The starting design was a 122-residue nanobody directed at a HEAT repeat domain-containing protein from the Burkholderia cepacia complex.

Target sequence: MRNLCHALEAIVEPDWPALTSPCVAALVSPRPGTRYWAAFELGRLRDPAAIPALERASGDSVSEVREEVASALKRTRNWAP

Starting nanobody: QVQLQESGGGLVQAGGSLRLSCAVSGSVSSIYNVDWYRQAPGKQRELVASLLIGGRTYYADSVKGRFTITRDNAKNTVYLQMNSLKPEDTAVYYCHAEGYTLTGGLVILEYWGQGTQVTVSS

Structure prediction before any mutation:
């Protein structure tokens, strides 16, 4: 599982914004594990374009997903140059 | 490219315990999620427990406090420990995994095991 994260990180430059859109789409998956993964990855990417989608996902029916969405929002909003 | 093999199902008395195993093989580095689902006769398949990316766990309300999902990374195996079993837990239990591929863009893939029967007698 850690190799997955590194593989995505290796592809992010300069394709970082290209990964945001598919992860945003995954935030509305019917499967909680997919939504959790999407929130986790968006928090790692810290792309501000994801903020509206993360805000919409804040009411997720699954507490673990809600917590990860909140963490992703905090990371993305509080990122400092 | 990912294979899932369940084991550990069987017949158990109500109040008893059982441990299911799911051996994960193949391209395991692409897997971000491993789940247990179950399907009772005449019912829809339902999510029971998940091992999420980063080590977090999720449980359906009906099993919370009784079931525990864990992993042994050295064996690429995920377990479902089922305690305080009830007749309503009777079902075929399926291992399920999700992963991704970057070939041709980001694509999310699902993998299913063949299932293992759990029967809880009263």
């Amino acid at each position: 599982m850690r190799n997955l994260c590194h593989a995505l990180e290796a592809i992010v430059e300069p394709d970082w914004p290209a990964l945001t859109s598919p992860c945003v789409a995954a935030l509305v998956s019917p499967r909680p594990g997919t939504r959790y993964w999407a929130a986790f990855e968006l928090g790692r990417l810290r792309d501000p374009a994801a903020i509206p989608a993360l805000e919409r996902a804040s009411g997720d029916s699954v507490s673990e997903v809600r917590e990860e969405v909140a963490s992703a929002l905090k990371r993305t909003r509080n990122w400092a140059p | 490219q990912v294979q899932l093999q369940e084991s550990g199902g069987g017949l158990v008395q109500a109040g008893g315990s059982l441990r299911l195993s799911c051996a994960v093989s193949g391209s395991v580095s692409s897997i971000y999620n491993v789940d247990w689902y179950r399907q009772a006769p005449g019912k829809q398949r339902e999510l029971v427990a998940s091992l999420l990316i980063g080590g977090r766990t999720y449980y359906a309300d009906s099993v919370k406090g009784r079931f525990t999902i864990t992993r042994d990374n050295a064996k690429n195996t995920v377990y479902l420990q089922m305690n305080s079993l009830k007749p309503e837990d009777t079902a075929v239990y399926y291992c399920h995994a999700e992963g991704y591929t970057l070939t041709g863009g980001l694509v999310i893939l699902e993998y299913w095991g063949q299932g293992t029967q759990v029967t809880v007698s009263s």

All structures and binding effects described here were predicted by computation, and none was measured. Residues are numbered sequentially along each chain, without an antibody numbering scheme.

The nanobody sat against the target helix bearing Tyr36, Trp37 and Phe40. Binder Tyr32, Ile53, Leu106 and Ile108 gathered around target Trp37, while binder Leu52, Ile53 and Arg56 met target Tyr36. Salt bridges joined binder Arg56 to target Glu67, and binder Glu98 and Glu110 to target Arg31. Each variant carried one binder edit and was compared with the parent, the best design up to that point.

## Variant 1: position 53

The CDR2 edit p.Ile53Leu was computed to be neutral. Leucine kept isoleucine's contacts with target Tyr36 and Phe40 but lost target Trp37, and binder Tyr58 left target Glu64. Either branched shape apparently suited this aromatic patch. The parent kept Ile53.

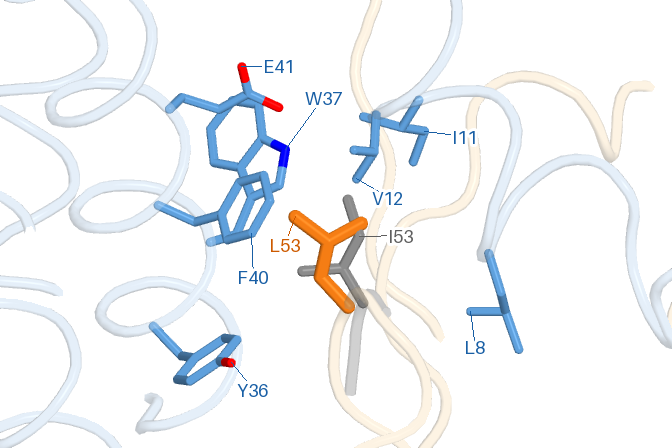
The p.Ile53Leu edit near target Tyr36, Trp37 and Phe40, with the old binder overlaid on the new pose, the old side chain gray, the new one orange and target residues blue. Here and below, any dashes link polar atoms that lie close in one sampled model; the text counts only contacts that most of the models share.

## Variant 2: position 32

In CDR1, p.Tyr32Phe was computed to be strongly favorable. Tyrosine had touched target Leu4 and Trp37; phenylalanine kept only Trp37, while binder Tyr100 gained target Ile11. Removing the hydroxyl may have spared the cost of burying a polar group in nonpolar surroundings. This variant became the parent.

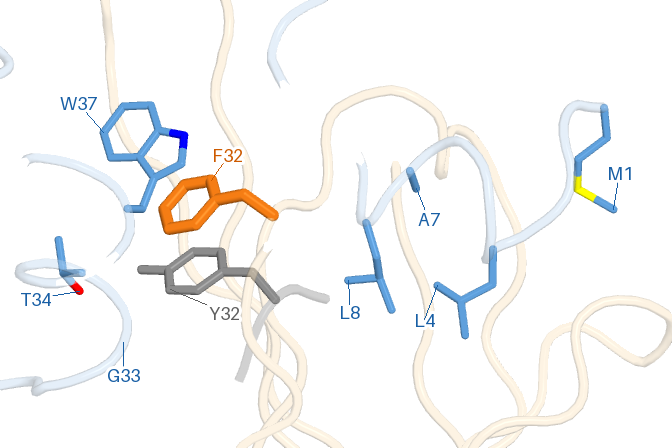
The p.Tyr32Phe edit beside target Leu4 and Trp37.

## Variant 3: position 100

For p.Tyr100Phe in CDR3, the computed effect was negligible. The ring traded target Ile11 for Val12 and Trp37, and binder Leu102 also reached target Val12. The hydroxyl seemed to matter little here, and Tyr100 stayed.

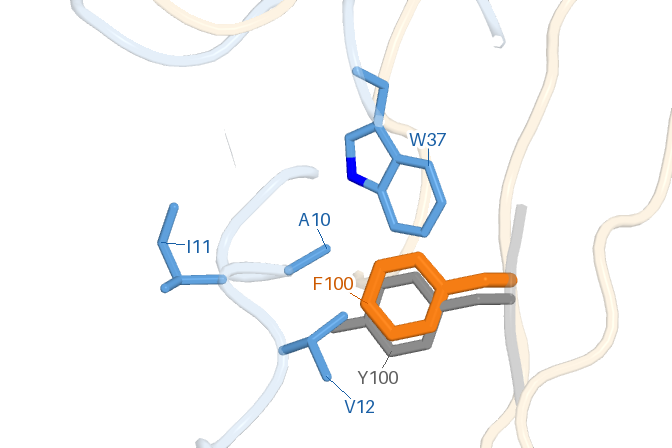
The p.Tyr100Phe edit with target Ile11, Val12 and Trp37.

## Variant 4: position 55

The edit p.Gly55Tyr left predicted binding essentially unchanged. Neither residue at this CDR2 position made lasting contact with the target, so the added ring probably had nothing to grip. Gly55 was retained.

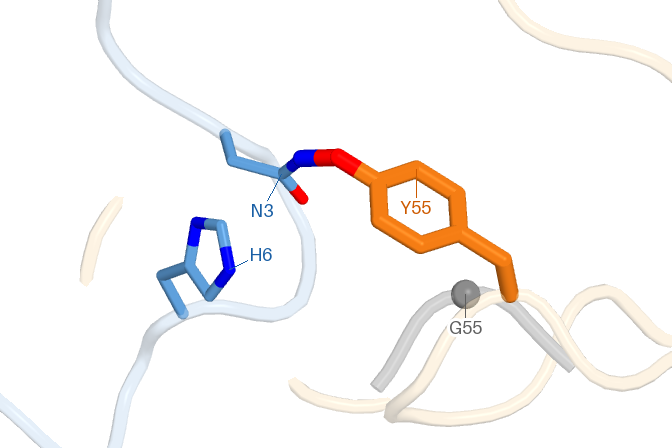
The p.Gly55Tyr edit, shown with target Asn3 and His6.

## Variant 5: position 32

The edit p.Phe32Leu was computed to be strongly unfavorable. Phenylalanine had rested against target Trp37, but the leucine variant could not be placed reliably, leaving no contacts to interpret. The result suggested that a flat ring offered something hydrophobicity alone did not. Phe32 stayed.

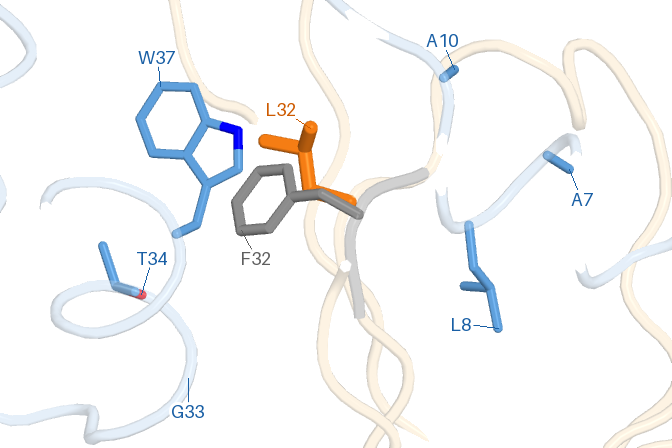
The p.Phe32Leu edit with target Gly33, Thr34 and Trp37.

## Variant 6: position 28

In CDR1, p.Val28Ile was computed to make little difference. Valine had grazed target Asn3, Leu4 and Ala7, whereas the larger isoleucine settled against Asn3. Firmer contact with this polar loop residue apparently added little, and the edit was dropped.

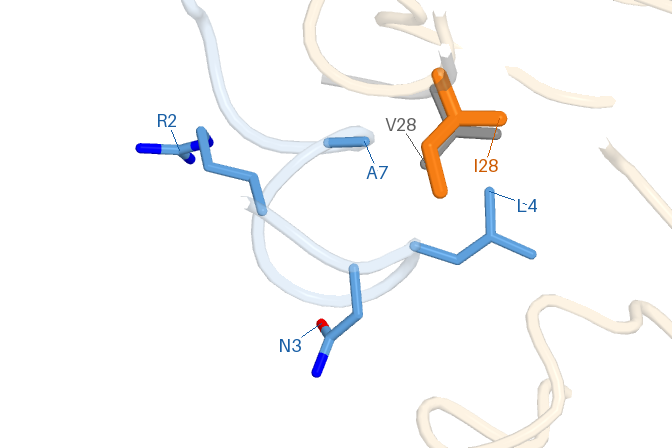
The p.Val28Ile edit near target Asn3, Leu4 and Ala7.

## Variant 7: position 52

The CDR2 edit p.Leu52Phe was computed to be favorable. Leucine had touched only target Tyr36; phenylalanine kept that contact and extended over target Pro32 and Gly33. Because glycine lacks a side chain, it plausibly left room for a ring to lie against the helix. This variant became the parent, carrying Phe32 and Phe52.

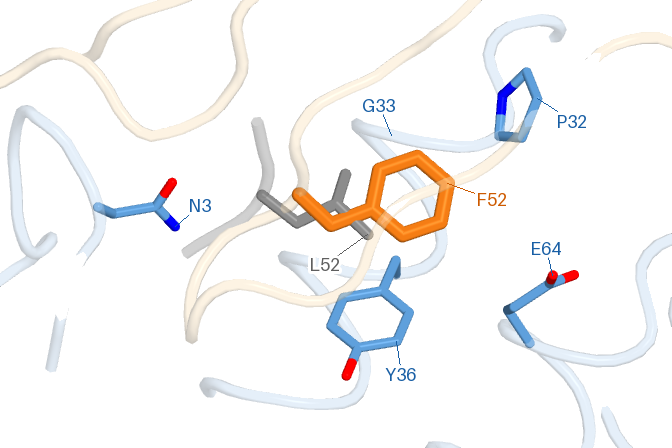
The p.Leu52Phe edit beside target Pro32, Gly33 and Tyr36.

## Variant 8: position 31

In CDR1, p.Ile31Tyr was computed to be strongly unfavorable. Isoleucine's backbone had formed a hydrogen bond with the backbone of target Cys5, which tyrosine only brushed. The pose shifted, binder Glu98 lost its salt bridge and packing with target Arg31, and binder Glu110 lost its packing there. The bulkier side chain may have disturbed the backbone pairing and displaced the nanobody. Ile31 was kept.

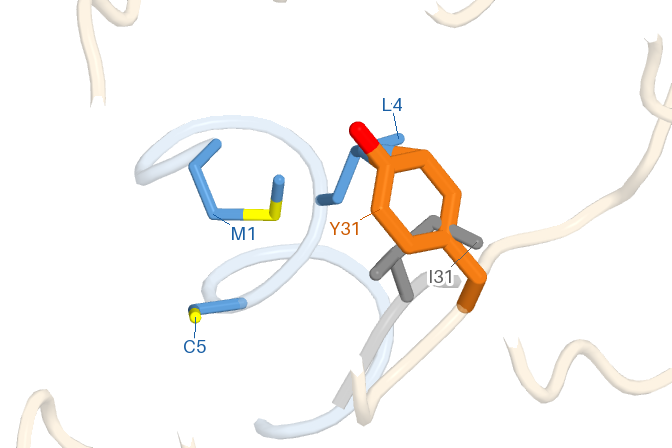
The p.Ile31Tyr edit near target Leu4 and Cys5.

## Variant 9: position 100

The edit p.Tyr100Ser was computed to be neutral. In this parent, tyrosine lay against target Leu8, whereas serine only skimmed target Trp37. The pose moved and binder Glu110 stopped packing against target Arg31, yet both that packing and the ring seemed dispensable. The parent stood.

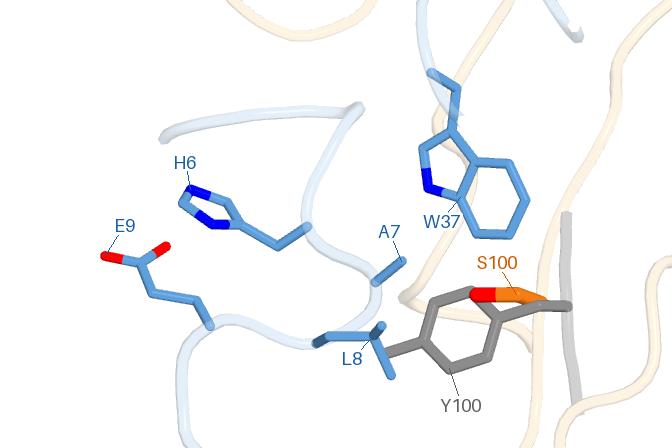
The p.Tyr100Ser edit with target Leu8 and Trp37.

## Variant 10: position 58

The CDR2 edit p.Tyr58Val was computed to be unfavorable. Tyrosine had contacted target Val62, and valine reached both Val62 and Glu64, so the contacts did not explain the decline. The broader ring may have covered the surface better. Tyr58 remained.

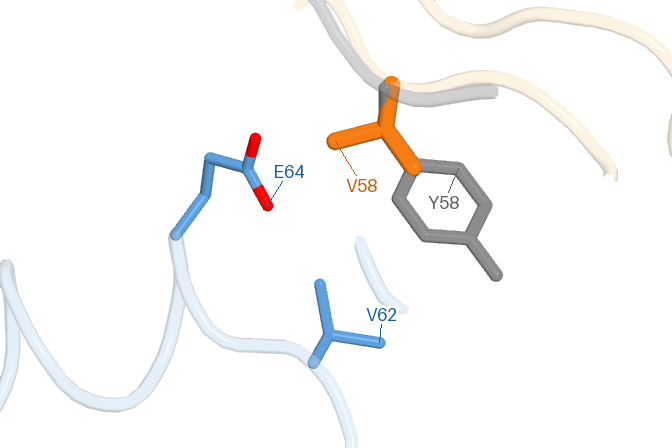
The p.Tyr58Val edit beside target Val62 and Glu64.

## Variant 11: position 29

No appreciable change was computed for p.Ser29Asn in CDR1. Serine had lightly touched target His6, while asparagine leaned against target Arg2. Either small polar residue seemed acceptable beside this loop, and Ser29 stayed.

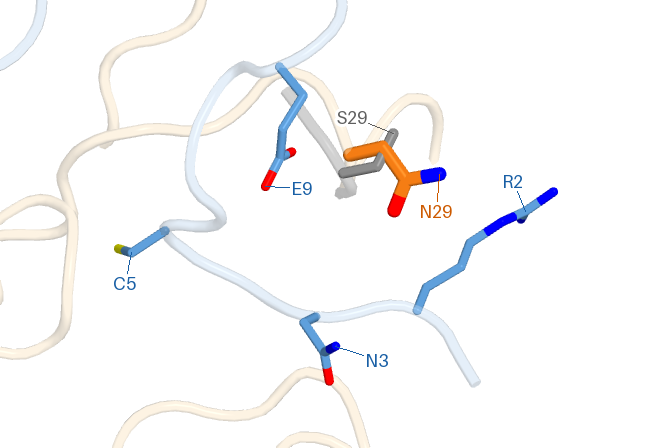
The p.Ser29Asn edit near target Arg2 and Asn3.

## Variant 12: position 100

The computed effect of p.Tyr100Leu was negligible. Leucine kept tyrosine's contact with target Leu8 and added target Trp37. With aromatic, aliphatic and small polar residues all faring alike, this position appeared permissive. The edit was not carried forward.

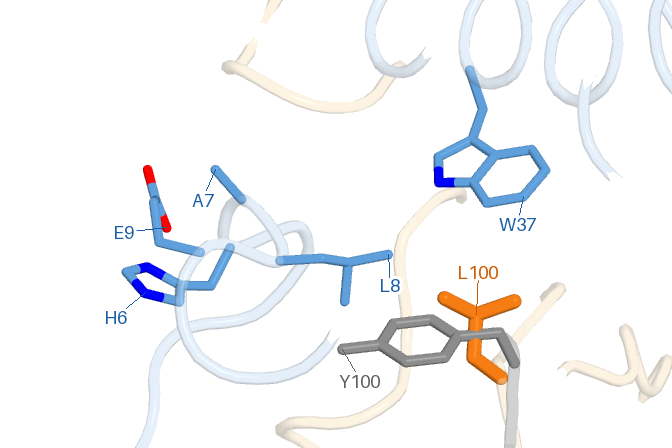
The p.Tyr100Leu edit with target Leu8 and Trp37.

## Variant 13: position 32

The edit p.Phe32Gln was computed to be unfavorable. Glutamine made only glancing contact with target Trp37, where phenylalanine had sat firmly. The pose shifted, and binder Glu98 and Glu110 lost their packing against target Arg31, although binder Tyr58 gained target Glu64. A flexible amide seemed a poor substitute for the ring, though the contacts did not explain why it cost less than leucine had. Phe32 was retained.

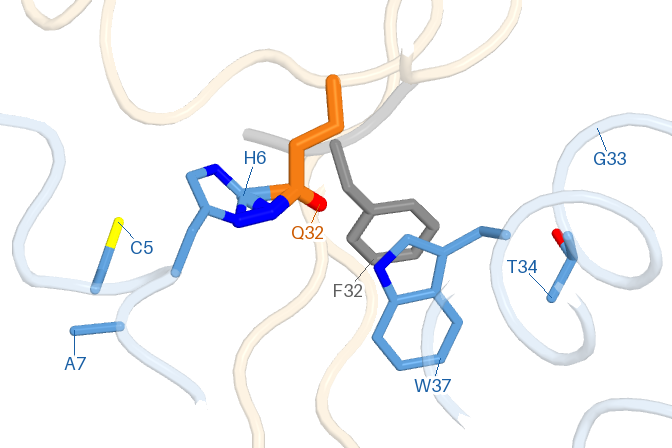
The p.Phe32Gln edit near target Thr34 and Trp37.

## Variant 14: position 106

In CDR3, p.Leu106Lys was computed to be neutral. Leucine had lain against target Pro22 and Trp37, while lysine found no stable partner. Binder Tyr100 gained target Trp37, perhaps offsetting the loss. The parent kept Leu106.

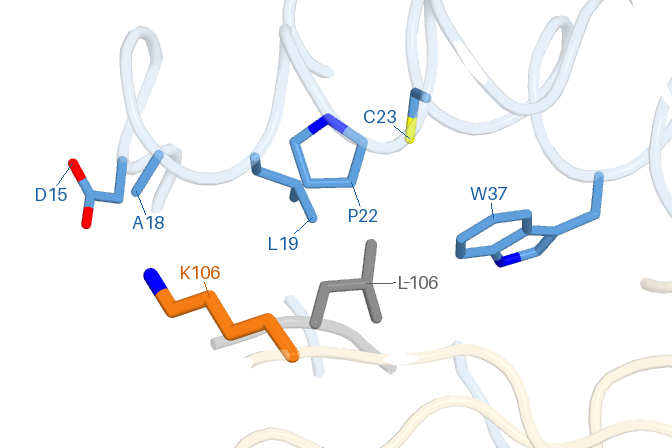
The p.Leu106Lys edit with target Pro22 and Trp37.

## Variant 15: position 56

The CDR2 edit p.Arg56Tyr was computed to be strongly unfavorable. Tyrosine preserved arginine's contacts with target Tyr36 and Glu64 but lost the salt bridge to target Glu67. Binder Phe32 and Glu98 gained packing against target Thr34, while binder Glu110 lost it against target Arg31. Removing a positive charge beside an acidic patch was the likeliest cause of the decline. Arg56 stayed.

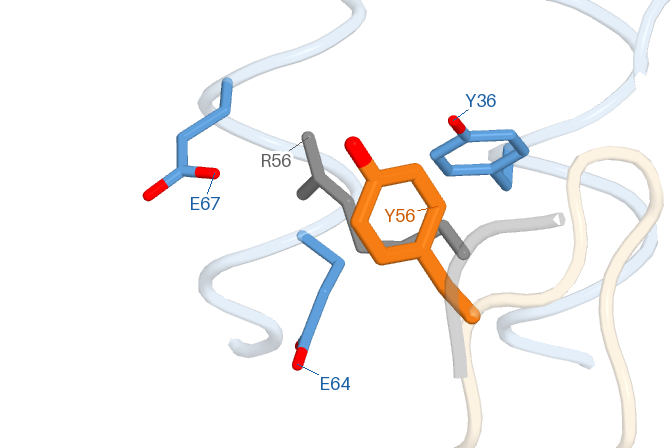
The p.Arg56Tyr edit beside target Tyr36, Glu64 and Glu67.

## Variant 16: position 108

Predicted binding held steady with p.Ile108Leu in CDR3. Both isomers rested against target Trp37, suggesting that the position of the branch mattered little. Ile108 was kept.

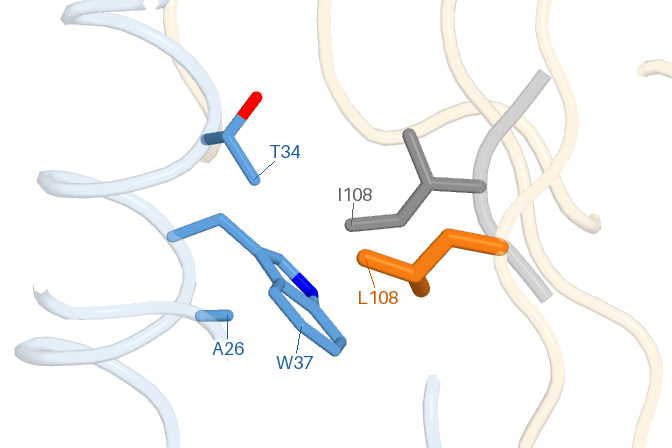
The p.Ile108Leu edit near target Thr34 and Trp37.

## Variant 17: position 102

The CDR3 edit p.Leu102Phe was computed to be neutral. Leucine had only grazed target Leu19, whereas phenylalanine lay against both Leu19 and Pro14. The contacts did not reveal why this extra nonpolar packing brought no gain. The parent was unchanged.

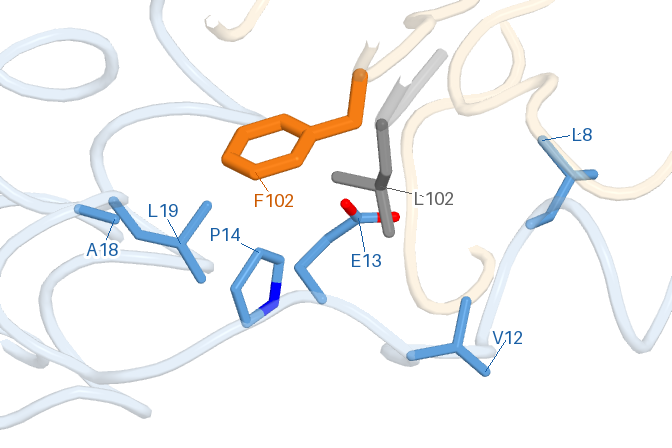
The p.Leu102Phe edit with target Pro14 and Leu19.

## The final design

The best design overall was variant 7, carrying p.Tyr32Phe and p.Leu52Phe. It was computed to be far more favorable than the start, with moderate confidence in its predicted interface.

Final nanobody: QVQLQESGGGLVQAGGSLRLSCAVSGSVSSIFNVDWYRQAPGKQRELVASLFIGGRTYYADSVKGRFTITRDNAKNTVYLQMNSLKPEDTAVYYCHAEGYTLTGGLVILEYWGQGTQVTVSS

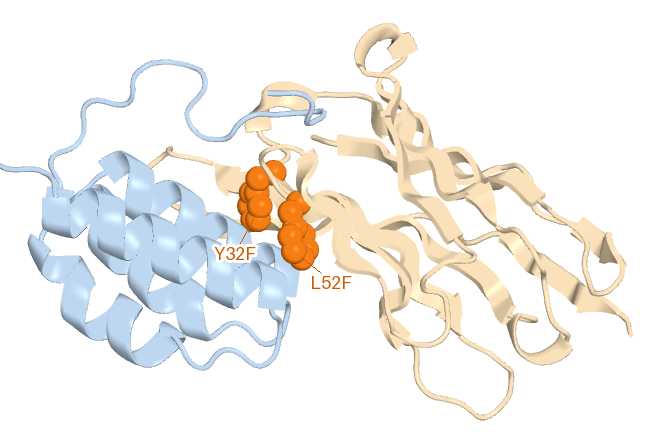
The whole final complex, with the target pale blue, the binder pale orange and the side chains that differ from the start as orange spheres.

## What the predictions favored

The predictions favored nonpolar aromatic rings on the target's central helix: binder Phe32 against target Trp37, and binder Phe52 across target Pro32, Gly33 and Tyr36. They also favored a positive side chain, binder Arg56, reaching target Glu67, binder Tyr58 over target Val62, and binder Ile31 pairing its backbone with target Cys5. Binder Glu98 and Glu110 complemented target Arg31 in the models, although neither was edited to test its importance.

Isoleucine and leucine served equally at binder positions 53 and 108. Positions 28, 29, 55, 100, 102 and 106 tolerated the edits tried, and added contacts there brought no predicted gain. The choices to avoid, by these predictions, were tyrosine, leucine or glutamine in place of binder Phe32, a bulky ring at 31, loss of the charge at 56, and shrinking the ring at 58 to valine.